# Minibinder design against a CARDB domain-containing protein

The target was a CARDB domain-containing protein from Dehalococcoidia.

Target sequence: MYADITKIEAPSSVQAGEQVIVDVSVKNTDDSDEYMSVTAIFDSTSIPFQFDYLIVAPGQTVVFRGWFVMPSKDVRITVYSHYWDGSKWIQDDRMTKDIDVVLLTPQISEFKIADFNKV

Starting binder sequence: SKLSALLKRLSADQVRKILEEFNKNGGDAFSDEEIAAIVKAVREGSLIPAQEIAKEKVKENPDKSAEYGSFSRIFMEAMERVLAQ

Structure prediction before any mutation:
């Protein structure tokens, strides 16, 4: 293992529709510079990151910062780390982070219930 | 690592040409002094000094963050093309 995911930093809960910042810390555990990247998804949605690919010095940790808009349901973010072996990308480490949704409360619900009675 | 060995295979002229091509696309991101320092570091097997300069350019020029933020990928793709010849 070269690209060790040490931490995923994100809020434990976020209101639906708000931006979530996700910071993924990756440590290079090899004794040389390594070319690394991360991918992250929830429910088939890819999370964009500020820097696509970074070279990481031996023993150093870099942070990949991504963001997404919180959906109206809880999410589990799955993060993969990758390193380039000189010819191809190798998927290396995997870590998850759960984020609970906070929903707005019910004034809109009363309005919508009236609409459901129309036929 | 294979990265350091591959970087060392580039000649000084090849490194300079890659950086000059990036400058044409990115609006002169690297000065002549920065290019010389990067050439030296790459011949020693490290692209990290160039990457750090590009990351500072992202901070200084948020409106060009896509161009400067892609530096490491662009350099690595250019290196692969040059070494495949």
């Amino acid at each position: 293992m070269y690209a060790d995911i040490t931490k995923i930093e994100a809020p434990s809960s976020v209101q639906a529709g708000e931006q979530v910042i996700v910071d993924v810390s990756v440590k290079n555990t090899d004794d040389s510079d390594e070319y690394m990247s991360v991918t992250a998804i929830f429910d088939s949605t890819s999370i964009p990151f500020q820097f696509d690919y970074l070279i990481v010095a031996p023993g150093q940790t870099v942070v990949f910062r991504g963001w997404f808009v919180m959906p109206s349901k809880d999410v589990r973010i799955t993060v993969y780390s990758h390193y380039w072996d000189g010819s191809k990308w190798i998927q290396d480490d995997r870590m998850t982070k759960d984020i609970d949704v906070v929903l707005l409360t019910p004034q809109i619900s009363e309005f919508k219930i009236a609409d459901f009675n129309k036929v | 690592s294979k990265l350091s060995a591959l970087l060392k295979r580039l000649s000084a002229d090849q490194v300079r040409k890659i950086l000059e091509e990036f400058n044409k696309n990115g609006g002169d991101a690297f000065s002549d002094e920065e290019i010389a320092a990067i050439v030296k570091a790459v011949r020693e097997g490290s692209l990290i000094p160039a990457q750090e300069i590009a990351k500072e350019k992202v901070k200084e020029n948020p409106d060009k963050s896509a161009e400067y933020g892609s530096f490491s990928r662009i350099f690595m793709e250019a290196m692969e093309r040059v070494l495949a010849q």

All structures here were computed, and every effect on binding reflects how a prediction scored the interface rather than a measurement.

## Q51L

Q51, in the binder's helix 4, lay against target L54 and I55 and hydrogen-bonded to the I55 backbone. With leucine in its place, predicted binding was much weaker. The complex could no longer be modelled with confidence. Leucine's side chain cannot form hydrogen bonds, so the loss of a precise link to the target strand was a likely cause.

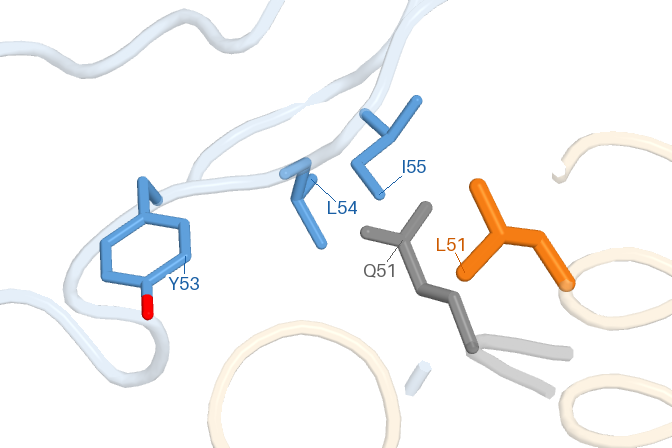
Q51L beside target Y53, L54 and I55, with the old side chain in gray, the new one in orange and target residues in blue. Here and below, any dashes link polar atoms that lie close in one sampled model; the text goes by what most predictions agree on, which may be fewer bonds.

## M76R

Binder M76, in helix 5, rested on the rings of target Y35 and W84. The arginine design was far inferior by the score. R76 still reached both rings, while binder L3 shifted from target D33 to Y35 and binder S72 met target Y53. This aromatic patch probably suited a nonpolar partner, since partly burying a charge costs favorable interactions with water.

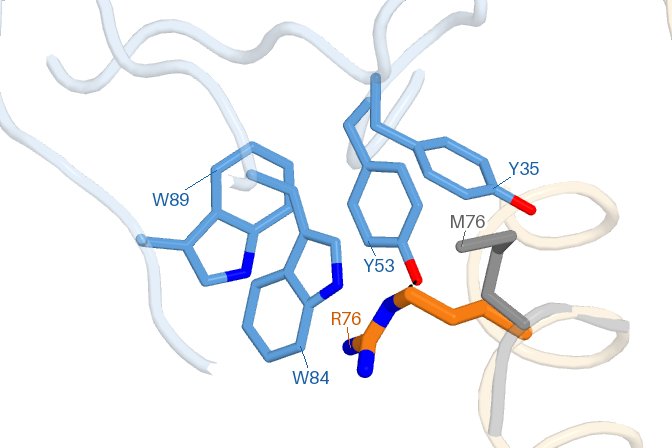
M76R with target Y35, Y53, W84 and W89.

## R73M

In helix 5, binder R73 formed a salt bridge with target D52 and leaned on Y53. Changing it to methionine left predicted binding about the same, and arginine stayed. M73 kept the Y53 contact without the salt bridge, suggesting that the charge pair added little beyond what nonpolar packing could supply.

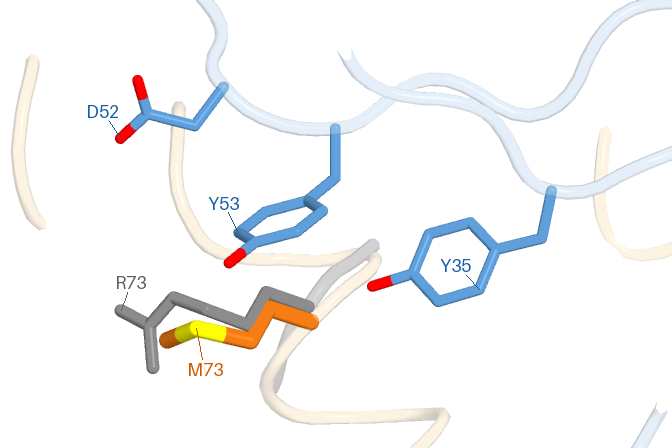
R73M with target Y35, D52 and Y53.

## Q51R

Arginine replaced binder Q51, the residue that touched target L54 and I55 and bonded to the I55 backbone. This design was far inferior by the score, and its placement on the target was uncertain. Arginine can donate hydrogen bonds, but it is longer and charged, and probably could not reproduce glutamine's fit against the strand.

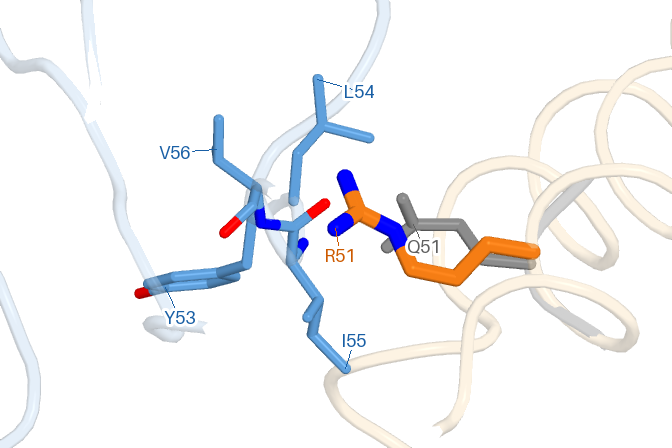
Q51R, with the variant overlaid on the earlier design's pose, near target Y53, L54, I55 and V56.

## G69F

Binder G69, in helix 5, only grazed target F51. Phenylalanine here made predicted binding much weaker. The new ring contacted target Q50 and F51, and binder L3 and S72 gained contacts around target Y35 and Y53. However, binder L3, I48 and V58 lost their contacts with target I55, A57 and F51, respectively. The bulky ring may have pushed the binder out of its original seat.

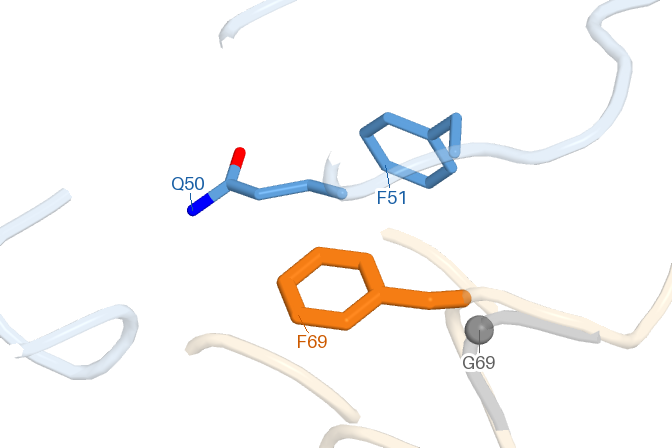
G69F with target Q50 and F51.

## K55R

K55, in the binder's helix 4, lay against target F51. The arginine design was comparable by the score and was not carried forward. R55 retained F51 and also reached target L54. Both side chains are long and positively charged, so they probably served much the same purpose.

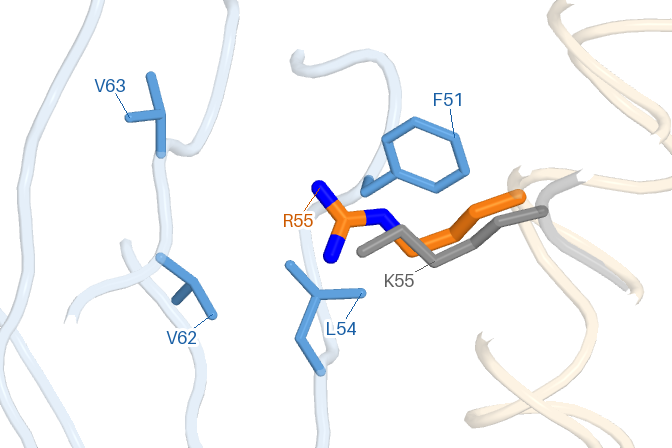
K55R with target F51, L54, V62 and V63.

## S72G

Binder S72, in helix 5, made only slight contact with target Y35 and Y53. With glycine there, predicted binding was stronger, and this design became the running best.

The G72 backbone hydrogen-bonded to target Y35. Binder L3, R73 and M76 gained packing against target Y35, D52 and Y53, respectively, while binder I48 lost touch with target D33 and A57. Glycine usually costs some helix stability, but removing the side chain probably let this helix settle closer to the tyrosines.

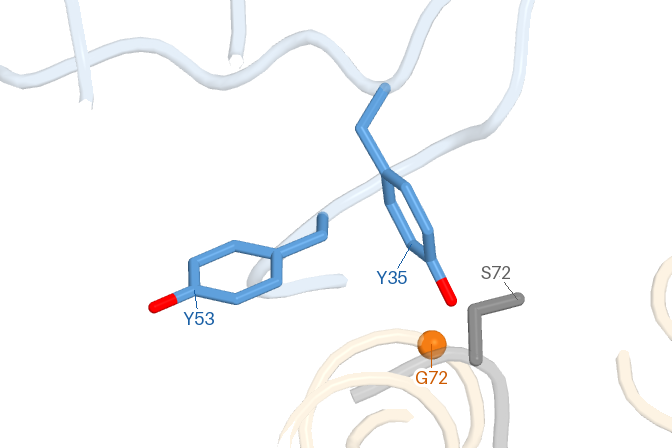
S72G with target Y35 and Y53.

## L47P

In the running best, which now carried S72G, binder L47 in helix 4 pressed against target I55. The proline design was far inferior by the score, and no reliable bound arrangement emerged. Proline removed leucine's nonpolar reach toward I55. It also lacks the backbone NH that a helix relies on, so it may have distorted helix 4 as well.

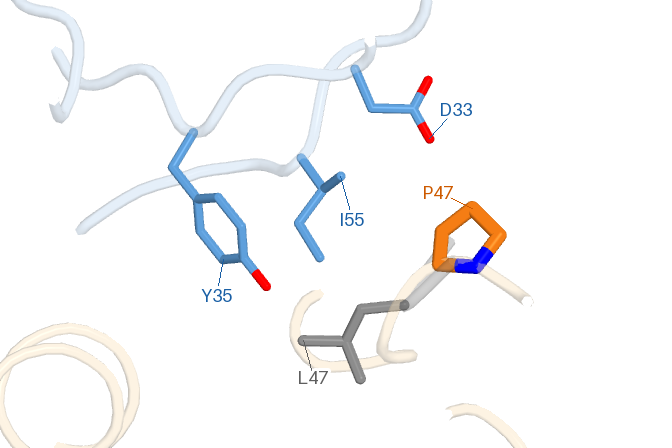
L47P with target D33, Y35 and I55.

## Q51E

This change put glutamate at binder Q51, which contacted target L54 and I55 and hydrogen-bonded to the I55 backbone. Predicted binding was much weaker, again without a dependable model of the complex. Glutamate has nearly glutamine's shape, but it is negatively charged and its side chain normally cannot donate a hydrogen bond. Together with the leucine and arginine results, this suggested that the site needed a neutral amide of just this reach.

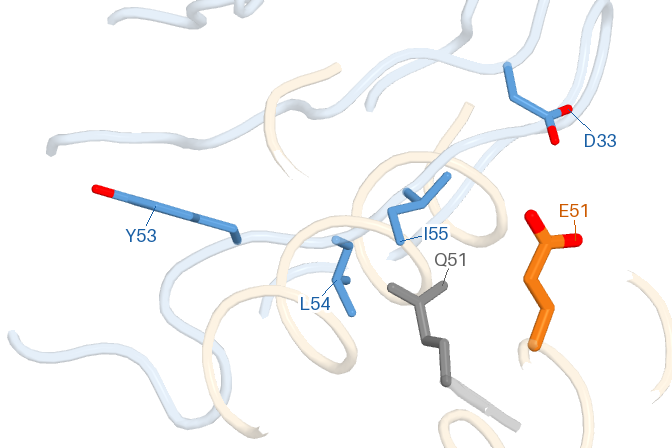
Q51E, with the variant overlaid on the earlier design's pose, near target D33, Y53, L54 and I55.

## M76L

In the running best, binder M76 touched target Y35, Y53, W84 and W89. The leucine design was superior by the score and became the running best, carrying S72G+M76L.

L76 kept Y35, Y53 and W84 but no longer reached W89, and binder K2 lost a contact with target D85. Leucine is less flexible than methionine and favors helices, so it may have offered the rings a better preformed nonpolar surface. The contacts alone did not explain the gain.

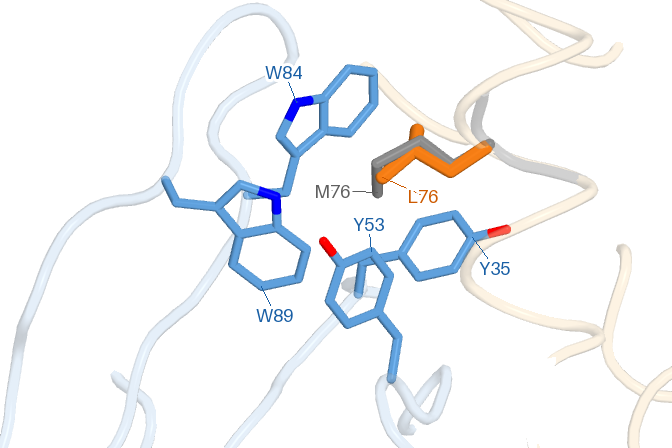
M76L with target Y35, Y53, W84 and W89.

## G72M

Binder G72, whose backbone hydrogen-bonded to target Y35, was changed to methionine. Predicted binding became much weaker. M72 preserved that bond and added packing against target Y35, Y53 and I55, while binder R73 lost its packing against target D52. With glycine also ahead of serine, the likely explanation was that a side chain here hindered the close approach of helix 5, even when it made contacts of its own.

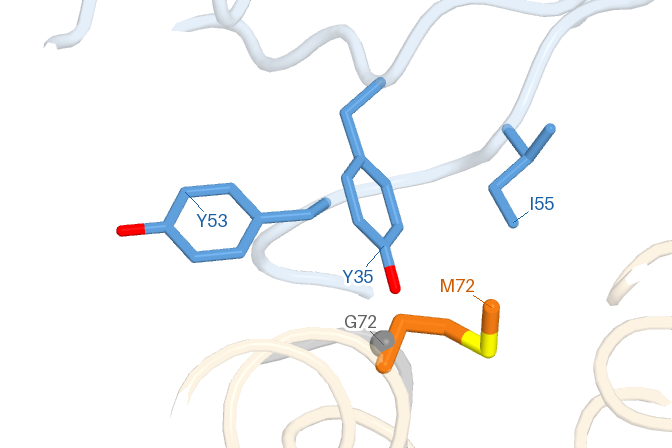
G72M with target Y35, Y53 and I55.

## L47G

Glycine replaced binder L47, the helix 4 residue resting on target I55. By the score, the result was far inferior to the running best. G47 hardly reached I55. Like proline, glycine both removed the leucine contact and is poorly suited to a helix, so lost packing, a less stable helix or both could have been responsible.

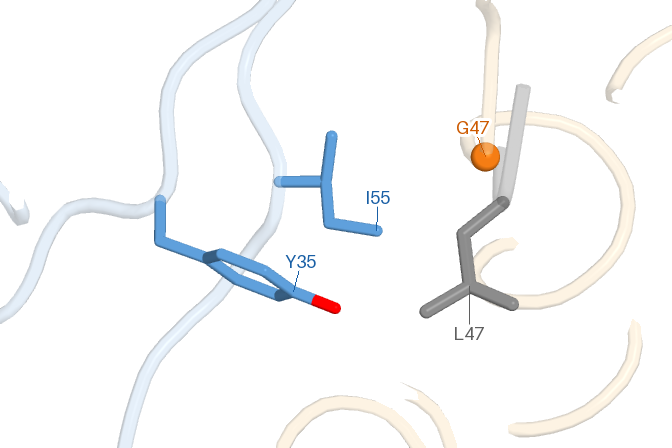
L47G with target Y35 and I55.

## L76R

Binder L76 sat against target Y35, Y53 and W84. Arginine in this position gave much weaker predicted binding. R76 touched all three rings and added a hydrogen bond to Y53. That bond apparently did not repay the cost of placing a charge in the aromatic patch, consistent with the earlier M76R design.

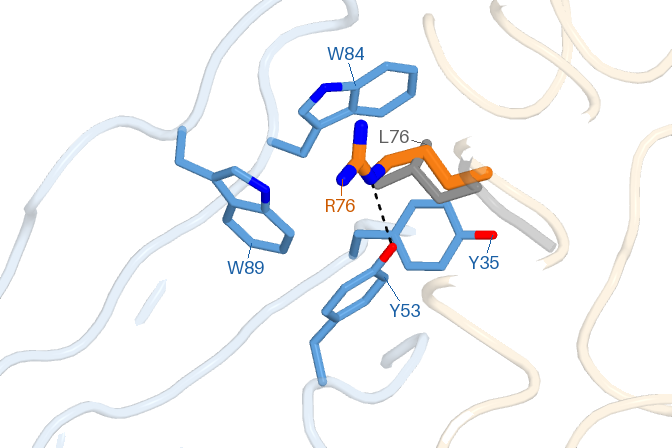
L76R with target Y35, Y53, W84 and W89.

## S1Y

S1, at the binder's N-terminus, touched target S32 and hydrogen-bonded to the D33 backbone. The tyrosine design was about level with the running best by the score, so serine remained. Y1 only brushed target D85 and G86, and binder K2 lost its contact with G86. Chain ends are often mobile, which may explain why these contacts mattered so little.

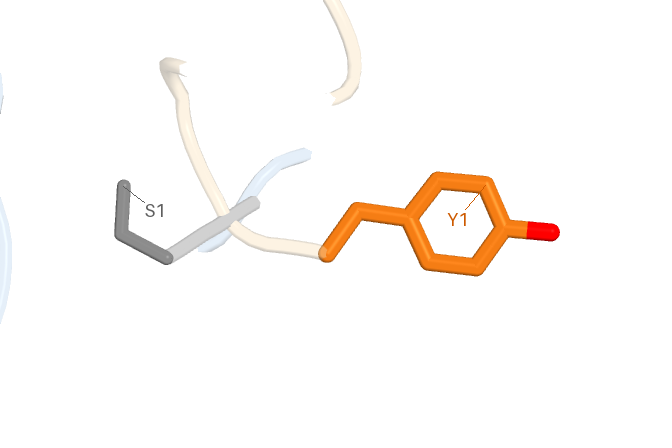
S1Y, with the old binder overlaid on the new pose and no target residue near enough to be drawn.

## A54V

Binder A54, in helix 4, had no consistent contact with the target. Changing it to valine gave stronger predicted binding, and the running best became A54V+S72G+M76L.

V54 made only glancing contact with target F51, but a new hydrogen bond joined the backbones of binder G69 and target D52. The benefit may therefore have been indirect, with the larger side chain adjusting the binder's packing so that helix 5 met the target loop more favorably.

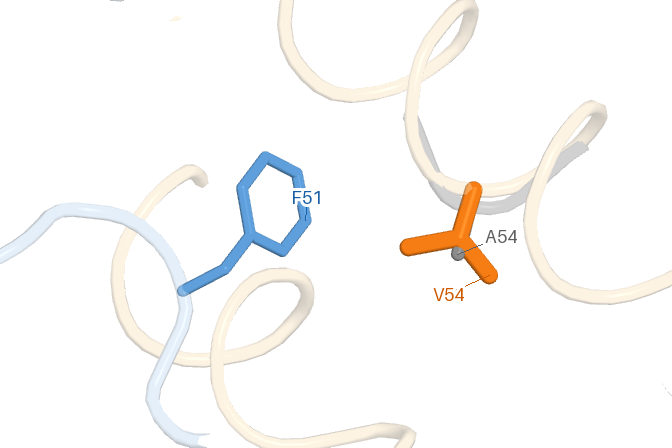
A54V with target F51.

## I48L

In the binder's helix 4, I48 contacted target I55. Predicted binding was essentially unchanged with leucine, and the change was not kept. L48 retained I55 and also touched target D33. The two side chains have the same size and are both nonpolar, and the position seemed indifferent to their branching.

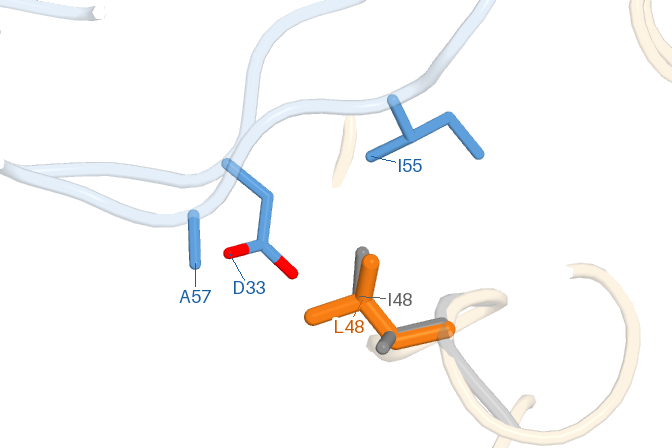
I48L with target D33, I55 and A57.

## K55Q

Glutamine replaced binder K55, which rested on target F51. The design was comparable by the score, so lysine stayed. Q55 also lay against F51. Since lysine, arginine and glutamine performed alike, the contact probably depended on the carbon stem they share more than on a positive charge.

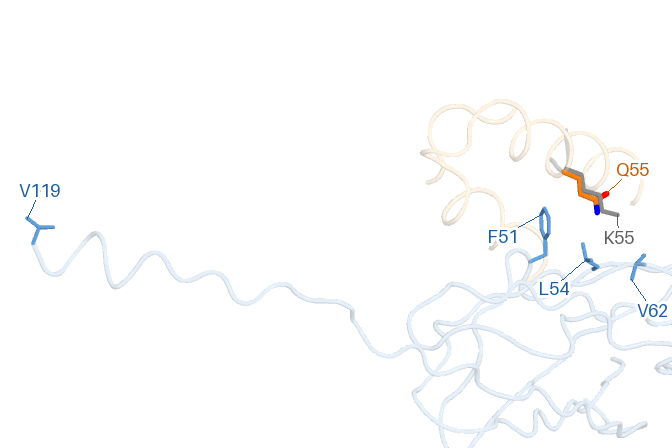
K55Q with target F51, L54, V62 and V119.

## S4A

Binder S4, in helix 1, made no lasting contact with the target. Alanine there left predicted binding about where it was, and the change was not adopted. A4 made no lasting contact either, so its greater preference for helices apparently had little bearing on the interface.

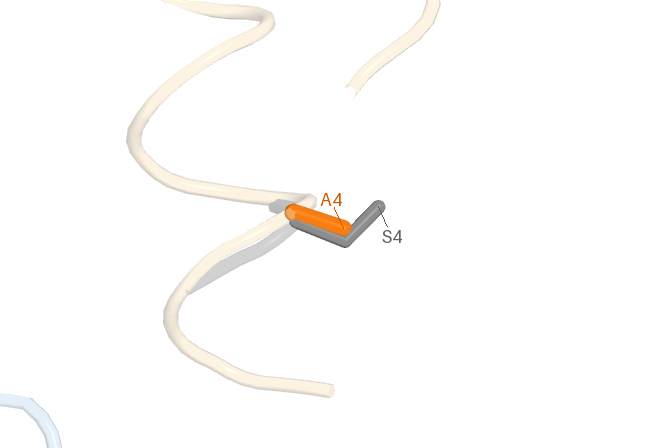
S4A, with no target residue near enough to be drawn.

## The final design

The best design overall carried A54V+S72G+M76L. It was far superior to the starting binder by the score, and its interface was predicted with confidence.

Final binder sequence: SKLSALLKRLSADQVRKILEEFNKNGGDAFSDEEIAAIVKAVREGSLIPAQEIVKEKVKENPDKSAEYGSFGRIFLEAMERVLAQ

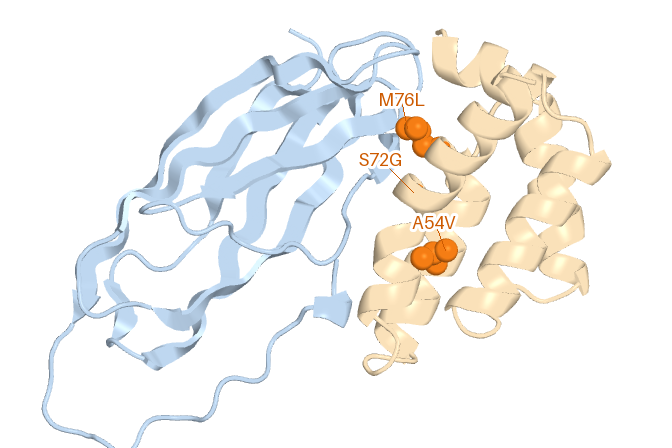
The final complex, with the target in pale blue, the binder in pale orange and the side chains that differ from the start as orange spheres.

## What this target wants from a binder

Along the target strand containing L54 and I55, the predictions favored glutamine at binder position 51, bonded to the I55 backbone, with leucine at position 47 against the I55 side chain. Replacing Q51 with a nonpolar, positive or negative residue, or L47 with proline or glycine, greatly weakened predicted binding.

At the aromatic patch of target Y35, Y53 and W84, they favored a nonpolar residue at binder position 76, with leucine ahead of methionine and arginine best avoided. Binder L3 on target Y35 and I55, and binder L6, M79 and E80 on target W84, added further packing, although these positions were never varied.

The predictions also favored leaving room for helix 5 to approach. Glycines at binder positions 69 and 72 made backbone hydrogen bonds to target D52 and Y35, and bulky replacements were strongly disfavored despite adding contacts. Valine was preferred to alanine at binder position 54, near target F51, perhaps because it supported this arrangement.

Binder positions 1, 4, 48, 55 and 73 tolerated the changes tried, including loss of the salt bridge to target D52. Overall, the predictions favored a close backbone fit, a well-placed glutamine and uncharged packing on the aromatic patch over simply adding contacts.